Mutating a minibinder against a VOC family protein

The starting design was a helical minibinder of 64 residues, set against a VOC family protein from Pseudomonadota. Every structure and binding outcome described here came from computation, not from experiment.

Target sequence: MAKILGLGGVFFKSKDPENLAKWYQKWLNMEMAFPYGMSFKPEAIPENGYQVWGAFKQETEYFMPGSKDYMFNLMVDDLDAMLEQLKPSGCQIMADTEKSEYGYFGWFIDPDGNKVELWQPPEKPPSE

Starting binder sequence: RSLAERTIALVDEKAAEGPSQLEALAHRIAPFMVDLAEGGNVEVVRRVYDRLRELGVDVQKPFR

Co-folded model of the target and the binder:
């Protein structure tokens, strides 16, 4: 029986893909490999990082104040450093962060209004 | 505190913040629960999912 092995990519509409790609390259250190995108090789995923596919109920407010019916989750090596790097960009950065044995989480709104959840995976899985 | 107790405390904290926060937590911890179940920590996973179900979260259960 055939099965899905993981996420092959996320593709979305943008008002100005070139400017958005330049913004992500400048502020999030995402080196574009093709217009207007990049790929992350599996070797870049931290030991305890995971790919996640998940549906939220229609009533969820978790994607606010983003303007879309979806949210991106992007893994980051250092959440606090990334949030500092984002400050001069002028984007809206959510004041709340989450830190637990499941990792560190922070959020911002990109120039297109996408909510982005930054996730720093834990150094080891919660196990004991 | 045990892992199950710490996770349930976090579940209860997010429940008090609201249903959206609880749902988001359930999605964020799901891959760790799958990993724990595969590693033999079935009781931890069962306790956490039982608590989420009591609070009205419709999560995928690995043992349904």
């Amino acid at each position: 029986m055939a099965k899905i092995l993981g996420l092959g990519g996320v593709f979305f509409k943008s008002k100005d893909p070139e400017n958005l790609a330049k913004w992500y390259q400048k502020w999030l250190n995402m080196e574009m490999a093709f217009p207007y995108g990049m790929s992350f090789k599996p070797e870049a995923i931290p030991e305890n990082g995971y790919q996640v596919w998940g549906a939220f109920k229609q009533e969820t407010e978790y994607f606010m104040p983003g303007s879309k019916d979806y949210m991106f989750n992007l893994m980051v090596d250092d959440l606090d450093a990334m949030l500092e790097q984002l400050k001069p960009s002028g984007c809206q950065i959510m004041a709340d962060t989450e830190k637990s044995e499941y990792g560190y989480f922070g959020w911002f709104i990109d120039p297109d209004g996408n909510k982005v959840e930054l996730w720093q995976p834990p150094e080891k899985p919660p196990s004991e | 505190r045990s892992l199950a107790e710490r996770t349930i405390a976090l579940v209860d904290e997010k429940a008090a913040e609201g249903p959206s926060q609880l749902e988001a937590l359930a999605h964020r911890i799901a891959p760790f629960m799958v990993d724990l179940a595969e590693g033999g920590n079935v009781e931890v996973v069962r306790r956490v999912y039982d608590r989420l179900r009591e609070l009205g979260v419709d999560v995928q259960k690995p043992f349904r």

The binder met the target with its first two helices. Helix 1 lay along the target's Glu98, Glu101 and Tyr102 and reached its C-terminal tail, Pro126 to Glu128. Helix 2 ran from the target's loop around Phe56, past Tyr62 and Phe105, to Tyr50 and Trp119. Each trial mutated the best design so far, called the incumbent, and was judged against it.

Trial 1 changed leucine 10 to alanine in helix 1, where the leucine had rested against the target's Tyr102. Predicted binding was improved, and the variant became the incumbent. Ala10 made no lasting contact with the target, while the binder's Gln21 gained one with the target's Tyr62. The smaller side chain may have let the helices settle differently, though the contacts offered no firm explanation.

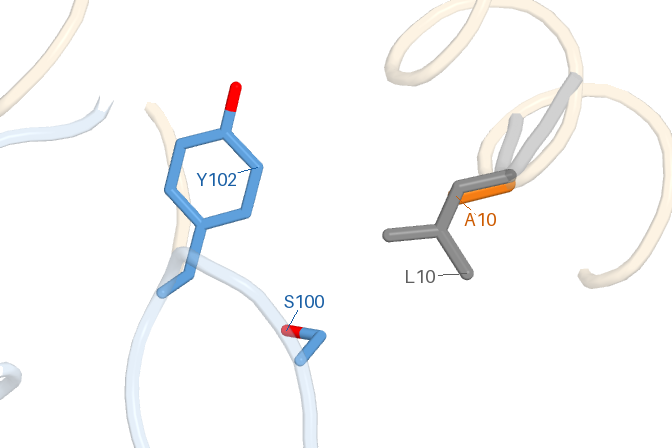
Leucine 10 to alanine near the target's Ser100 and Tyr102, with the old side chain in gray, the new one in orange and target residues in blue. Each close-up shows one of several predicted models, with close polar atoms joined by dashes; the text counts only contacts that most of the models share.

Trial 2 made two mutations in helix 2, arginine 28 to histidine and aspartate 35 to asparagine. The arginine had formed a salt bridge with the target's Glu98, hydrogen-bonded to Tyr62 and leaned on Phe105. The aspartate had lain against the target's Tyr50 and hydrogen-bonded to it. Computed binding went up, and both mutations were carried forward. His28 stayed against Phe105 and traded the arginine's polar partners for a hydrogen bond to the target's Glu117, while Asn35 only grazed Tyr50. A compact ring that can both pack and hydrogen-bond may suit this site, but neither mutation was tested alone.

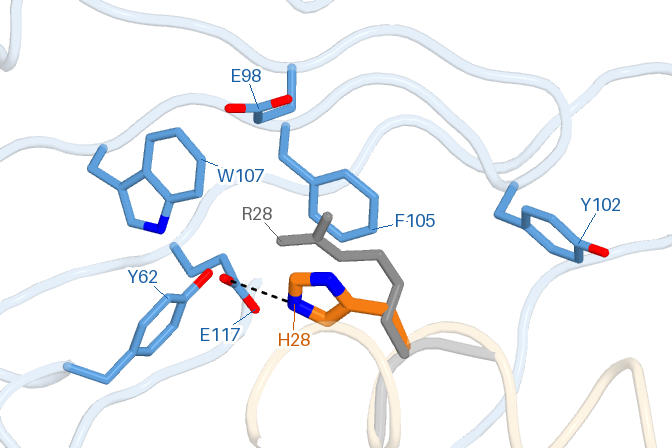
Arginine 28 to histidine among the target's Tyr62, Glu98, Phe105 and Glu117.

In trial 3, the mutation was asparagine 41 to glutamine, at a binder loop position with no regular partner on the target. Predicted binding was essentially unchanged, so the incumbent stayed. The longer amide just reached the target's Glu128, probably too lightly to matter.

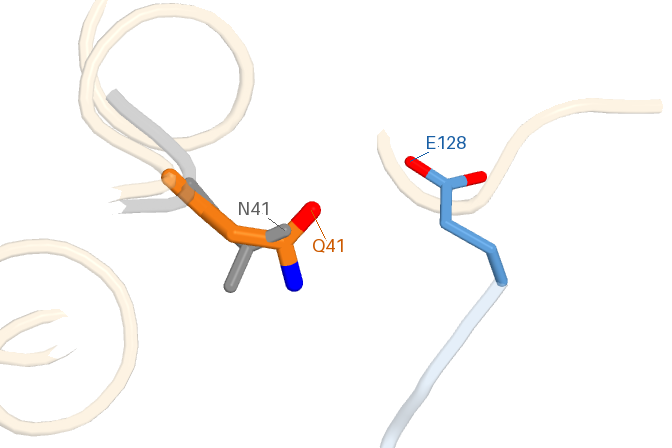
Asparagine 41 to glutamine beside the target's Glu128.

Trial 4 combined lysine 14 to histidine, serine 20 to phenylalanine and asparagine 35 to valine. In helix 1, the lysine had formed a salt bridge with the target's Glu98. In helix 2, the serine had nestled against the target's Glu61 and Tyr62, hydrogen-bonding to the Glu61 backbone, and the asparagine had brushed Tyr50. Computed binding went down sharply, and the variant was dropped. His14 met Glu98 with a hydrogen bond in place of the salt bridge. Phe20 spread over the target's Glu59 to Glu61 without the backbone bond, Val35 lay against Tyr50, and the binder's Gln21 lost its packing with Tyr62. The added nonpolar contact apparently did not make up for the lost polar interactions.

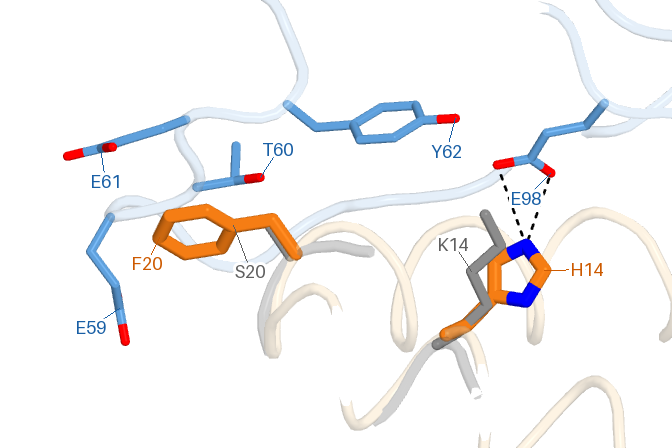
Serine 20 to phenylalanine and lysine 14 to histidine, with the target's Glu59 to Tyr62 and Glu98.

Trial 5 changed glycine 39 to alanine, at a point in helix 2 that did not engage the target. Predicted binding stayed about level, and the glycine was kept. The alanine found no partner either. Alanine generally favors a helix more than glycine does, but any such benefit did not show here.

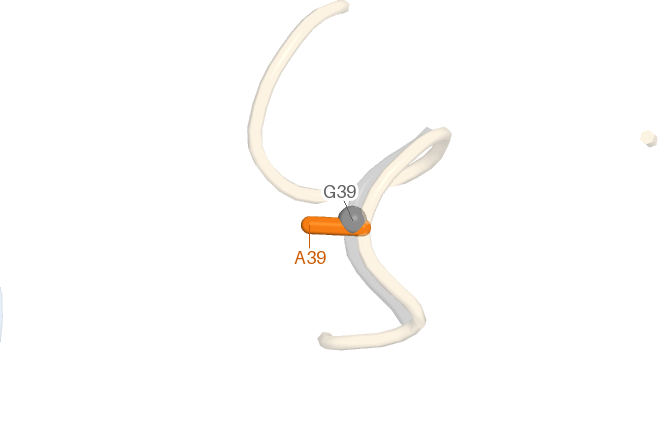
Glycine 39 to alanine, with no target residue near enough to draw.

Trial 6 brought together arginine 6 to glutamate, serine 20 to arginine and asparagine 35 to valine. The arginine in helix 1 had paired with the target's Glu101 and hydrogen-bonded to the backbone of Ser127. The serine had held the target's Glu61 backbone, and the asparagine had skimmed Tyr50. Predicted binding was greatly reduced, and the incumbent stood. The variant could not be placed reliably on the target, so its contacts were unknown. A glutamate facing Glu101 would be expected to turn attraction into repulsion, although replacing the small serine may also have mattered.

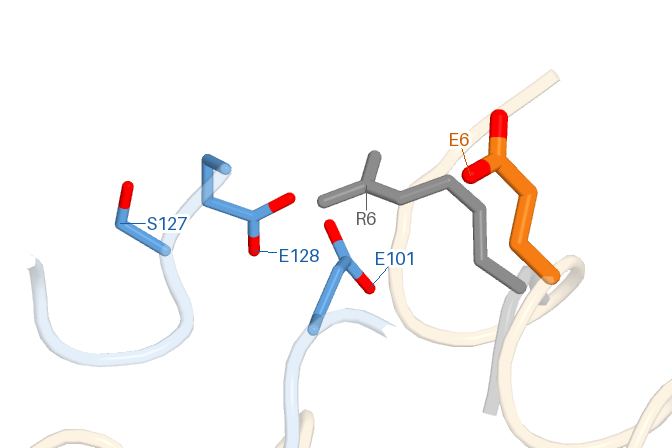
Arginine 6 to glutamate, overlaid on the earlier design's pose, with the target's Glu101, Ser127 and Glu128.

Trial 7 changed leucine 3 to threonine and threonine 7 to isoleucine in helix 1, along with phenylalanine 32 to tyrosine in helix 2. The leucine had lain along the target's tail, and the threonine had hydrogen-bonded to its Tyr102. The phenylalanine had sat among the target's Tyr50, Tyr102, Trp119, Pro122 and Pro126. Computed binding went far down, and none of the mutations was kept. No trustworthy arrangement of the complex emerged. Plausible causes included less nonpolar surface at position 3, a missing hydroxyl at 7 and an extra hydroxyl in the largely nonpolar pocket around 32.

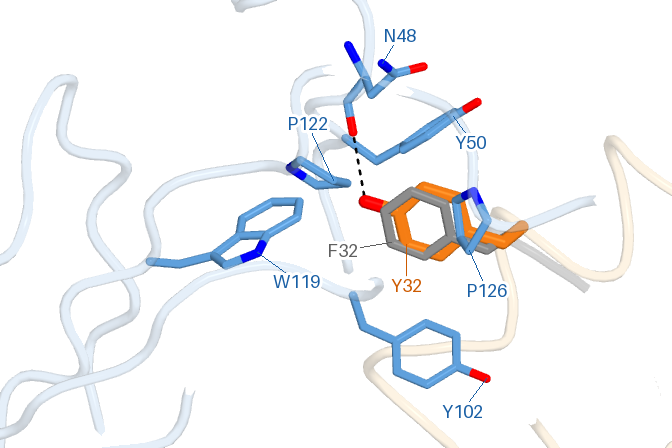
Phenylalanine 32 to tyrosine among the target's Tyr50, Tyr102, Trp119, Pro122 and Pro126.

Trial 8 combined histidine 27 to phenylalanine, asparagine 41 to glutamine and lysine 61 to tyrosine. The histidine, in helix 2, had touched the target's Gly54 and Phe56 and hydrogen-bonded to the backbone of Ala55. The other two sat in binder loops without stable target contacts. This set improved predicted binding and became the incumbent. Phe27 gave up the hydrogen bond but covered Gly54, Ala55 and Phe56, while Gln41 grazed the target's Glu128 and the binder's Tyr61 stayed unengaged. Since Gln41 alone had made little difference, a nonpolar ring on this nonpolar stretch was the likeliest explanation, though Tyr61 could not be ruled out.

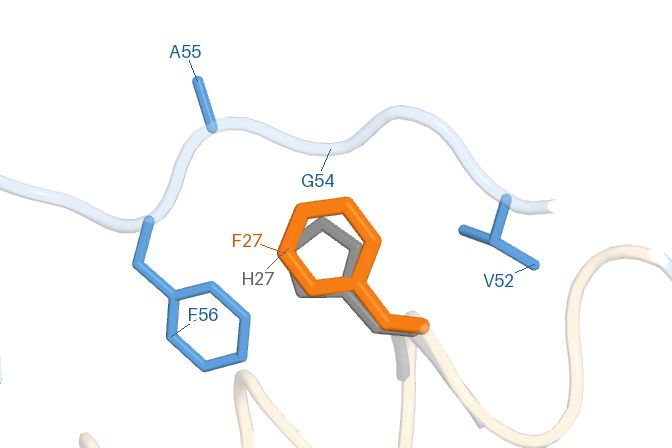
Histidine 27 to phenylalanine beside the target's Val52, Gly54, Ala55 and Phe56.

Trial 9 changed alanine 10 to leucine in helix 1, glutamate 43 to aspartate in helix 3 and valine 57 to glutamine in a loop. None of the outgoing residues had touched the target consistently. Computed binding went up, and all three mutations were adopted. Leu10 regained its contact with the target's Tyr102, and the other two remained outside the interface. Because removing this same leucine had helped in trial 1, the restored contact was not a sufficient explanation. Its value may have depended on the intervening mutations, or the other two changes may have acted indirectly.

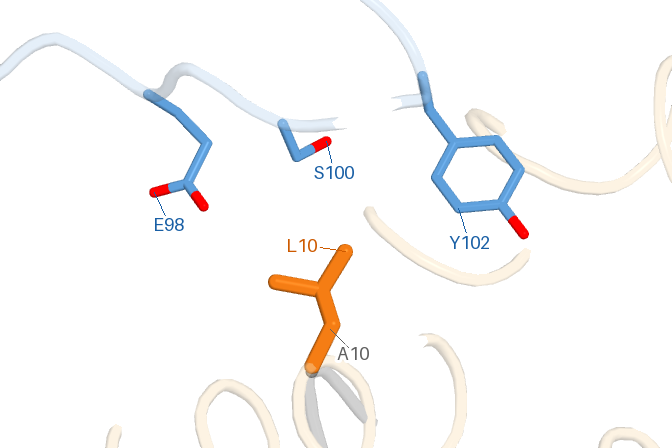
Alanine 10 to leucine near the target's Glu98, Ser100 and Tyr102.

Trial 10 made three mutations in helix 2: glutamate 23 to leucine, isoleucine 29 to tryptophan and phenylalanine 32 to tyrosine. The glutamate had lain against the target's Phe56 and Lys57 and hydrogen-bonded to the Lys57 backbone. The isoleucine had touched the target's Tyr102, and the phenylalanine had filled the pocket containing Trp119. Predicted binding was reduced by a wide margin, leaving the incumbent in place. Leu23 kept only Phe56, and Trp29 still met Tyr102. Tyr32 hydrogen-bonded to the target's Asn48 backbone but lost Trp119. Elsewhere, the binder's Ser20 let go of the target's Glu61, and its Phe27 exchanged Ala55 for Val52. Larger rings and a lost backbone bond may together have shifted the helix.

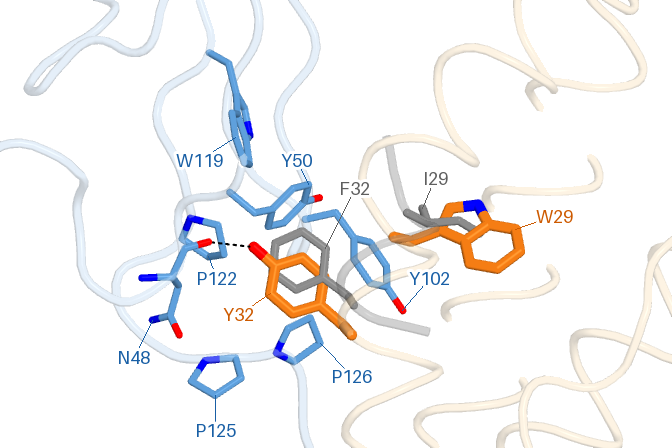
Phenylalanine 32 to tyrosine and isoleucine 29 to tryptophan, with the target's Asn48, Tyr50, Tyr102 and Trp119.

Trial 11 changed only glutamate 23 to methionine, replacing the side chain that had held the target's Phe56 and Lys57. Computed binding went down, and the glutamate was retained. Met23 still touched Phe56 but lost both the packing and the backbone hydrogen bond at Lys57, and the binder's Ser20 no longer rested on the target's Glu61. This single change suggested that the glutamate's polar tip mattered, since a side chain of similar length could not replace it.

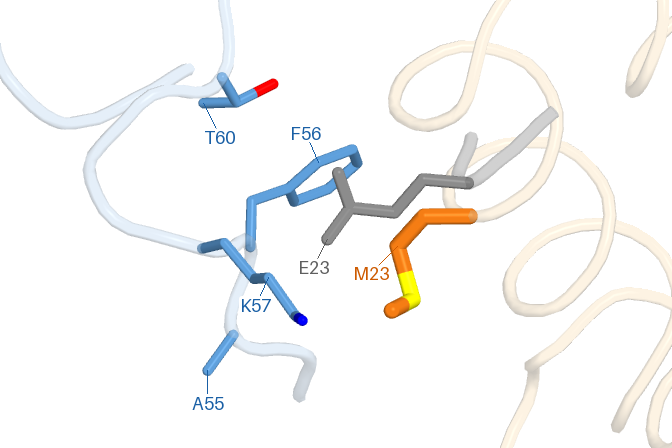
Glutamate 23 to methionine beside the target's Ala55, Phe56, Lys57 and Thr60.

Trial 12 paired glutamine 21 to tryptophan with alanine 24 to glutamine, both in helix 2. The outgoing glutamine had lightly touched the target's Tyr62, and the alanine had fitted against Phe56 and Tyr62. The result was a large reduction in predicted binding, and the pair was discarded. Trp21 reached the target's Tyr62, Glu98 and Trp107, and Gln24 added hydrogen bonds to Tyr62 and Glu117. However, the binder's Ser20 and Glu23 lost their packing against the target's Glu61 and Lys57, respectively. The extra bulk may have propped the helix away from those partners, outweighing the new contacts.

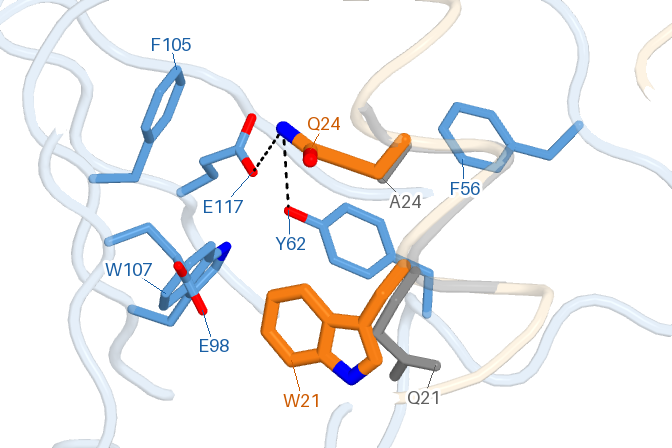
Alanine 24 to glutamine and glutamine 21 to tryptophan, with the target's Phe56, Tyr62, Glu98, Trp107 and Glu117.

In trial 13, the mutations were lysine 14 to asparagine and glycine 56 to isoleucine. The lysine had formed its salt bridge with the target's Glu98, and the glycine, in a binder loop, had made glancing contact with the target's Lys57. Predicted binding was reduced, and neither was kept. Asn14 scarcely reached Glu98 and Ile56 had no lasting partner, although the binder's Leu10 picked up the target's Ser100. Losing the charge pair was a likely cause, consistent with trial 4, but replacing a flexible loop glycine could also have had a cost.

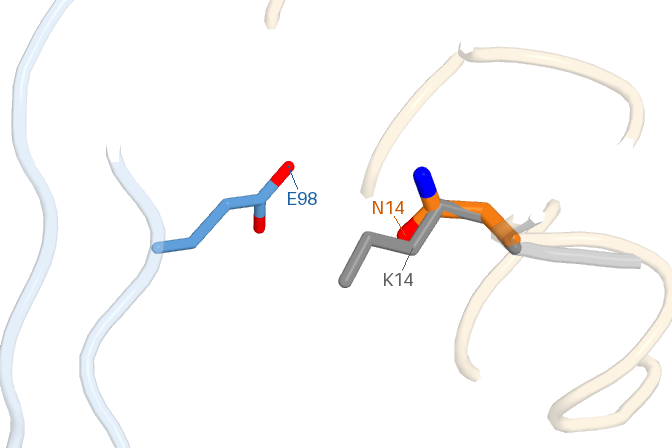
Lysine 14 to asparagine beside the target's Glu98.

Trial 14 changed threonine 7 to isoleucine and glutamate 23 to glutamine. The old residues had hydrogen-bonded to the target's Tyr102 and Lys57 backbone, respectively. Computed binding went down steeply, so the incumbent remained. Ile7 lost the hydrogen bond and most of its contact with Tyr102. Gln23 bonded to the target's backbone at both Ala55 and Lys57 but no longer packed against Lys57, and the binder's Ser20 lost its packing with the target's Glu61. With backbone bonding preserved at position 23, the missing threonine hydroxyl was a reasonable suspect, though the glutamate's charge may have counted too.

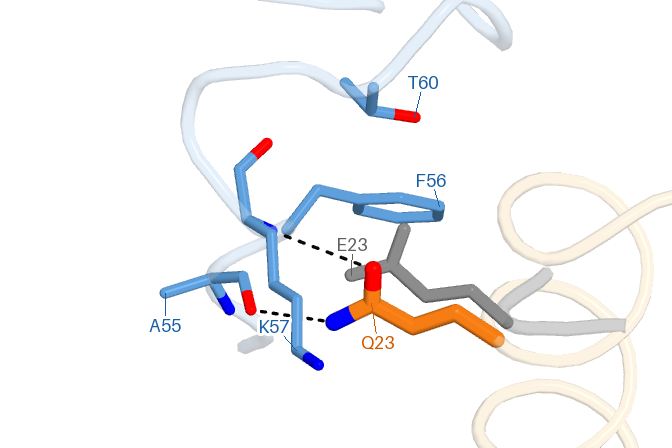
Glutamate 23 to glutamine beside the target's Ala55, Phe56, Lys57 and Thr60.

Trial 15 combined leucine 10 to methionine, glutamate 23 to methionine and phenylalanine 27 to histidine. On the target, the leucine had touched Tyr102, the glutamate Phe56 and Lys57, and the phenylalanine Gly54 to Phe56. Predicted binding was strongly reduced, and the variant was set aside. Met10 reached the target's Ser100 as well as Tyr102. Met23 kept its neighbors but lacked the backbone hydrogen bond, while His27 bonded to the Ala55 backbone instead of covering that residue. The binder's Ser20 again lost packing with the target's Glu61. The cost of Met23 seen in trial 11 may have been compounded by giving up the nonpolar ring at 27.

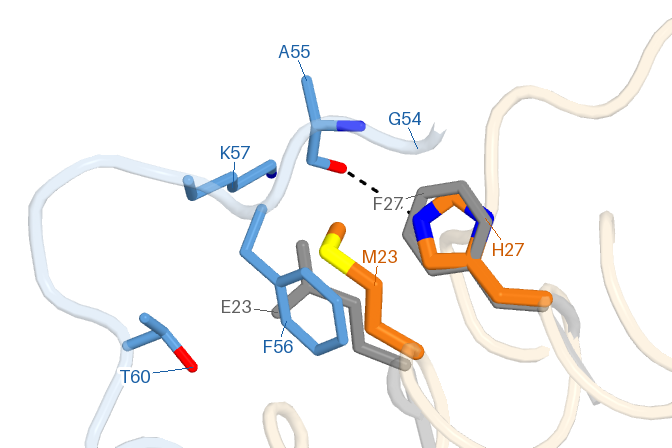
Glutamate 23 to methionine and phenylalanine 27 to histidine, with the target's Gly54 to Lys57 and Thr60.

Trial 16 changed leucine 3 to isoleucine, glutamine 21 to leucine and histidine 28 to leucine. Leu3 had lain along the target's tail, and Gln21 had brushed its Tyr62. His28 had touched the target's Phe105 and hydrogen-bonded to Glu117. Computed binding went down a long way, and the incumbent was retained. Ile3 preserved the tail contacts and Leu21 settled against Tyr62, but Leu28 kept only Phe105. The clearest loss was the bond to Glu117, which may have left that carboxylate without a partner beside a nonpolar side chain, although this mutation was not isolated.

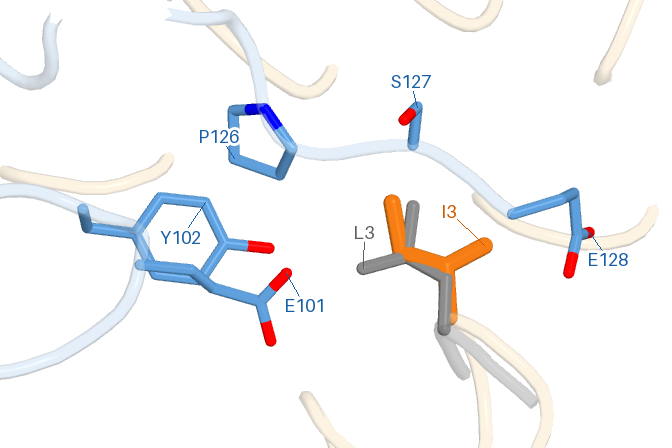
Leucine 3 to isoleucine, with the target's Glu101, Tyr102 and Pro126 to Glu128.

The best design overall was the one from trial 9, with a confidently modelled interface and predicted binding far better than at the start. It carried His28 and Asn35 from trial 2, Phe27, Gln41 and Tyr61 from trial 8, and Asp43 and Gln57 from trial 9. Position 10 had returned to its original leucine.

Final binder sequence: RSLAERTIALVDEKAAEGPSQLEALAFHIAPFMVNLAEGGQVDVVRRVYDRLRELGQDVQYPFR

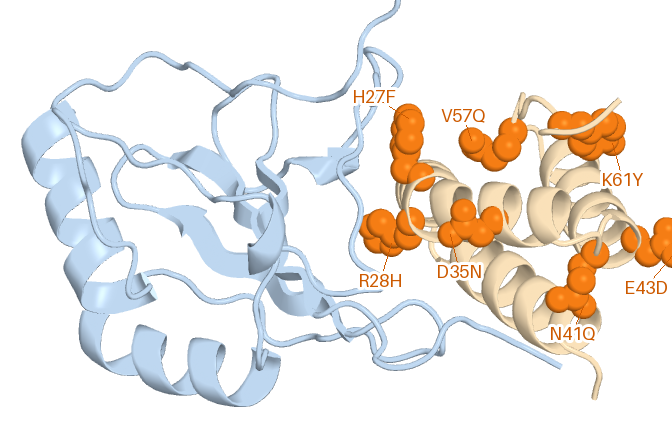
The whole final complex, with the target in pale blue, the binder in pale orange and side chains that differ from the start as orange spheres.

Against this target, the predictions favored a helix 2 that combined nonpolar rings with well-placed hydrogen bonds. The binder's Phe27 covered the target's Gly54 to Phe56, its Phe32 filled the aromatic and proline pocket around Trp119, and its His28 supplied a polar ring for Phe105 and Glu117. Small residues at binder positions 20 and 24 fitted beside the target's Tyr62, with Ser20 bonding to the Glu61 backbone. The binder's Glu23, which held the target's Lys57 backbone, had the most direct support from a single mutation. At the other end of the helix, Asn35 hydrogen-bonded to the target's Tyr50 in the final model.

On helix 1, the favored design kept a nonpolar side chain at 3 for the target's tail, a hydroxyl at 7 for Tyr102, and positive charges at 6 and 14 for Glu101 and Glu98. Position 10 showed no consistent preference, and single changes at 39 and 41 did little. The predictions argued against variants that removed those charges, put nonpolar side chains at 7, 23 or 28, added bulk at 20, 21, 24 or 29, or placed tyrosine at 32 or valine at 35. Most of these warnings came from combined mutations, so they apply more firmly to the combinations than to any one position.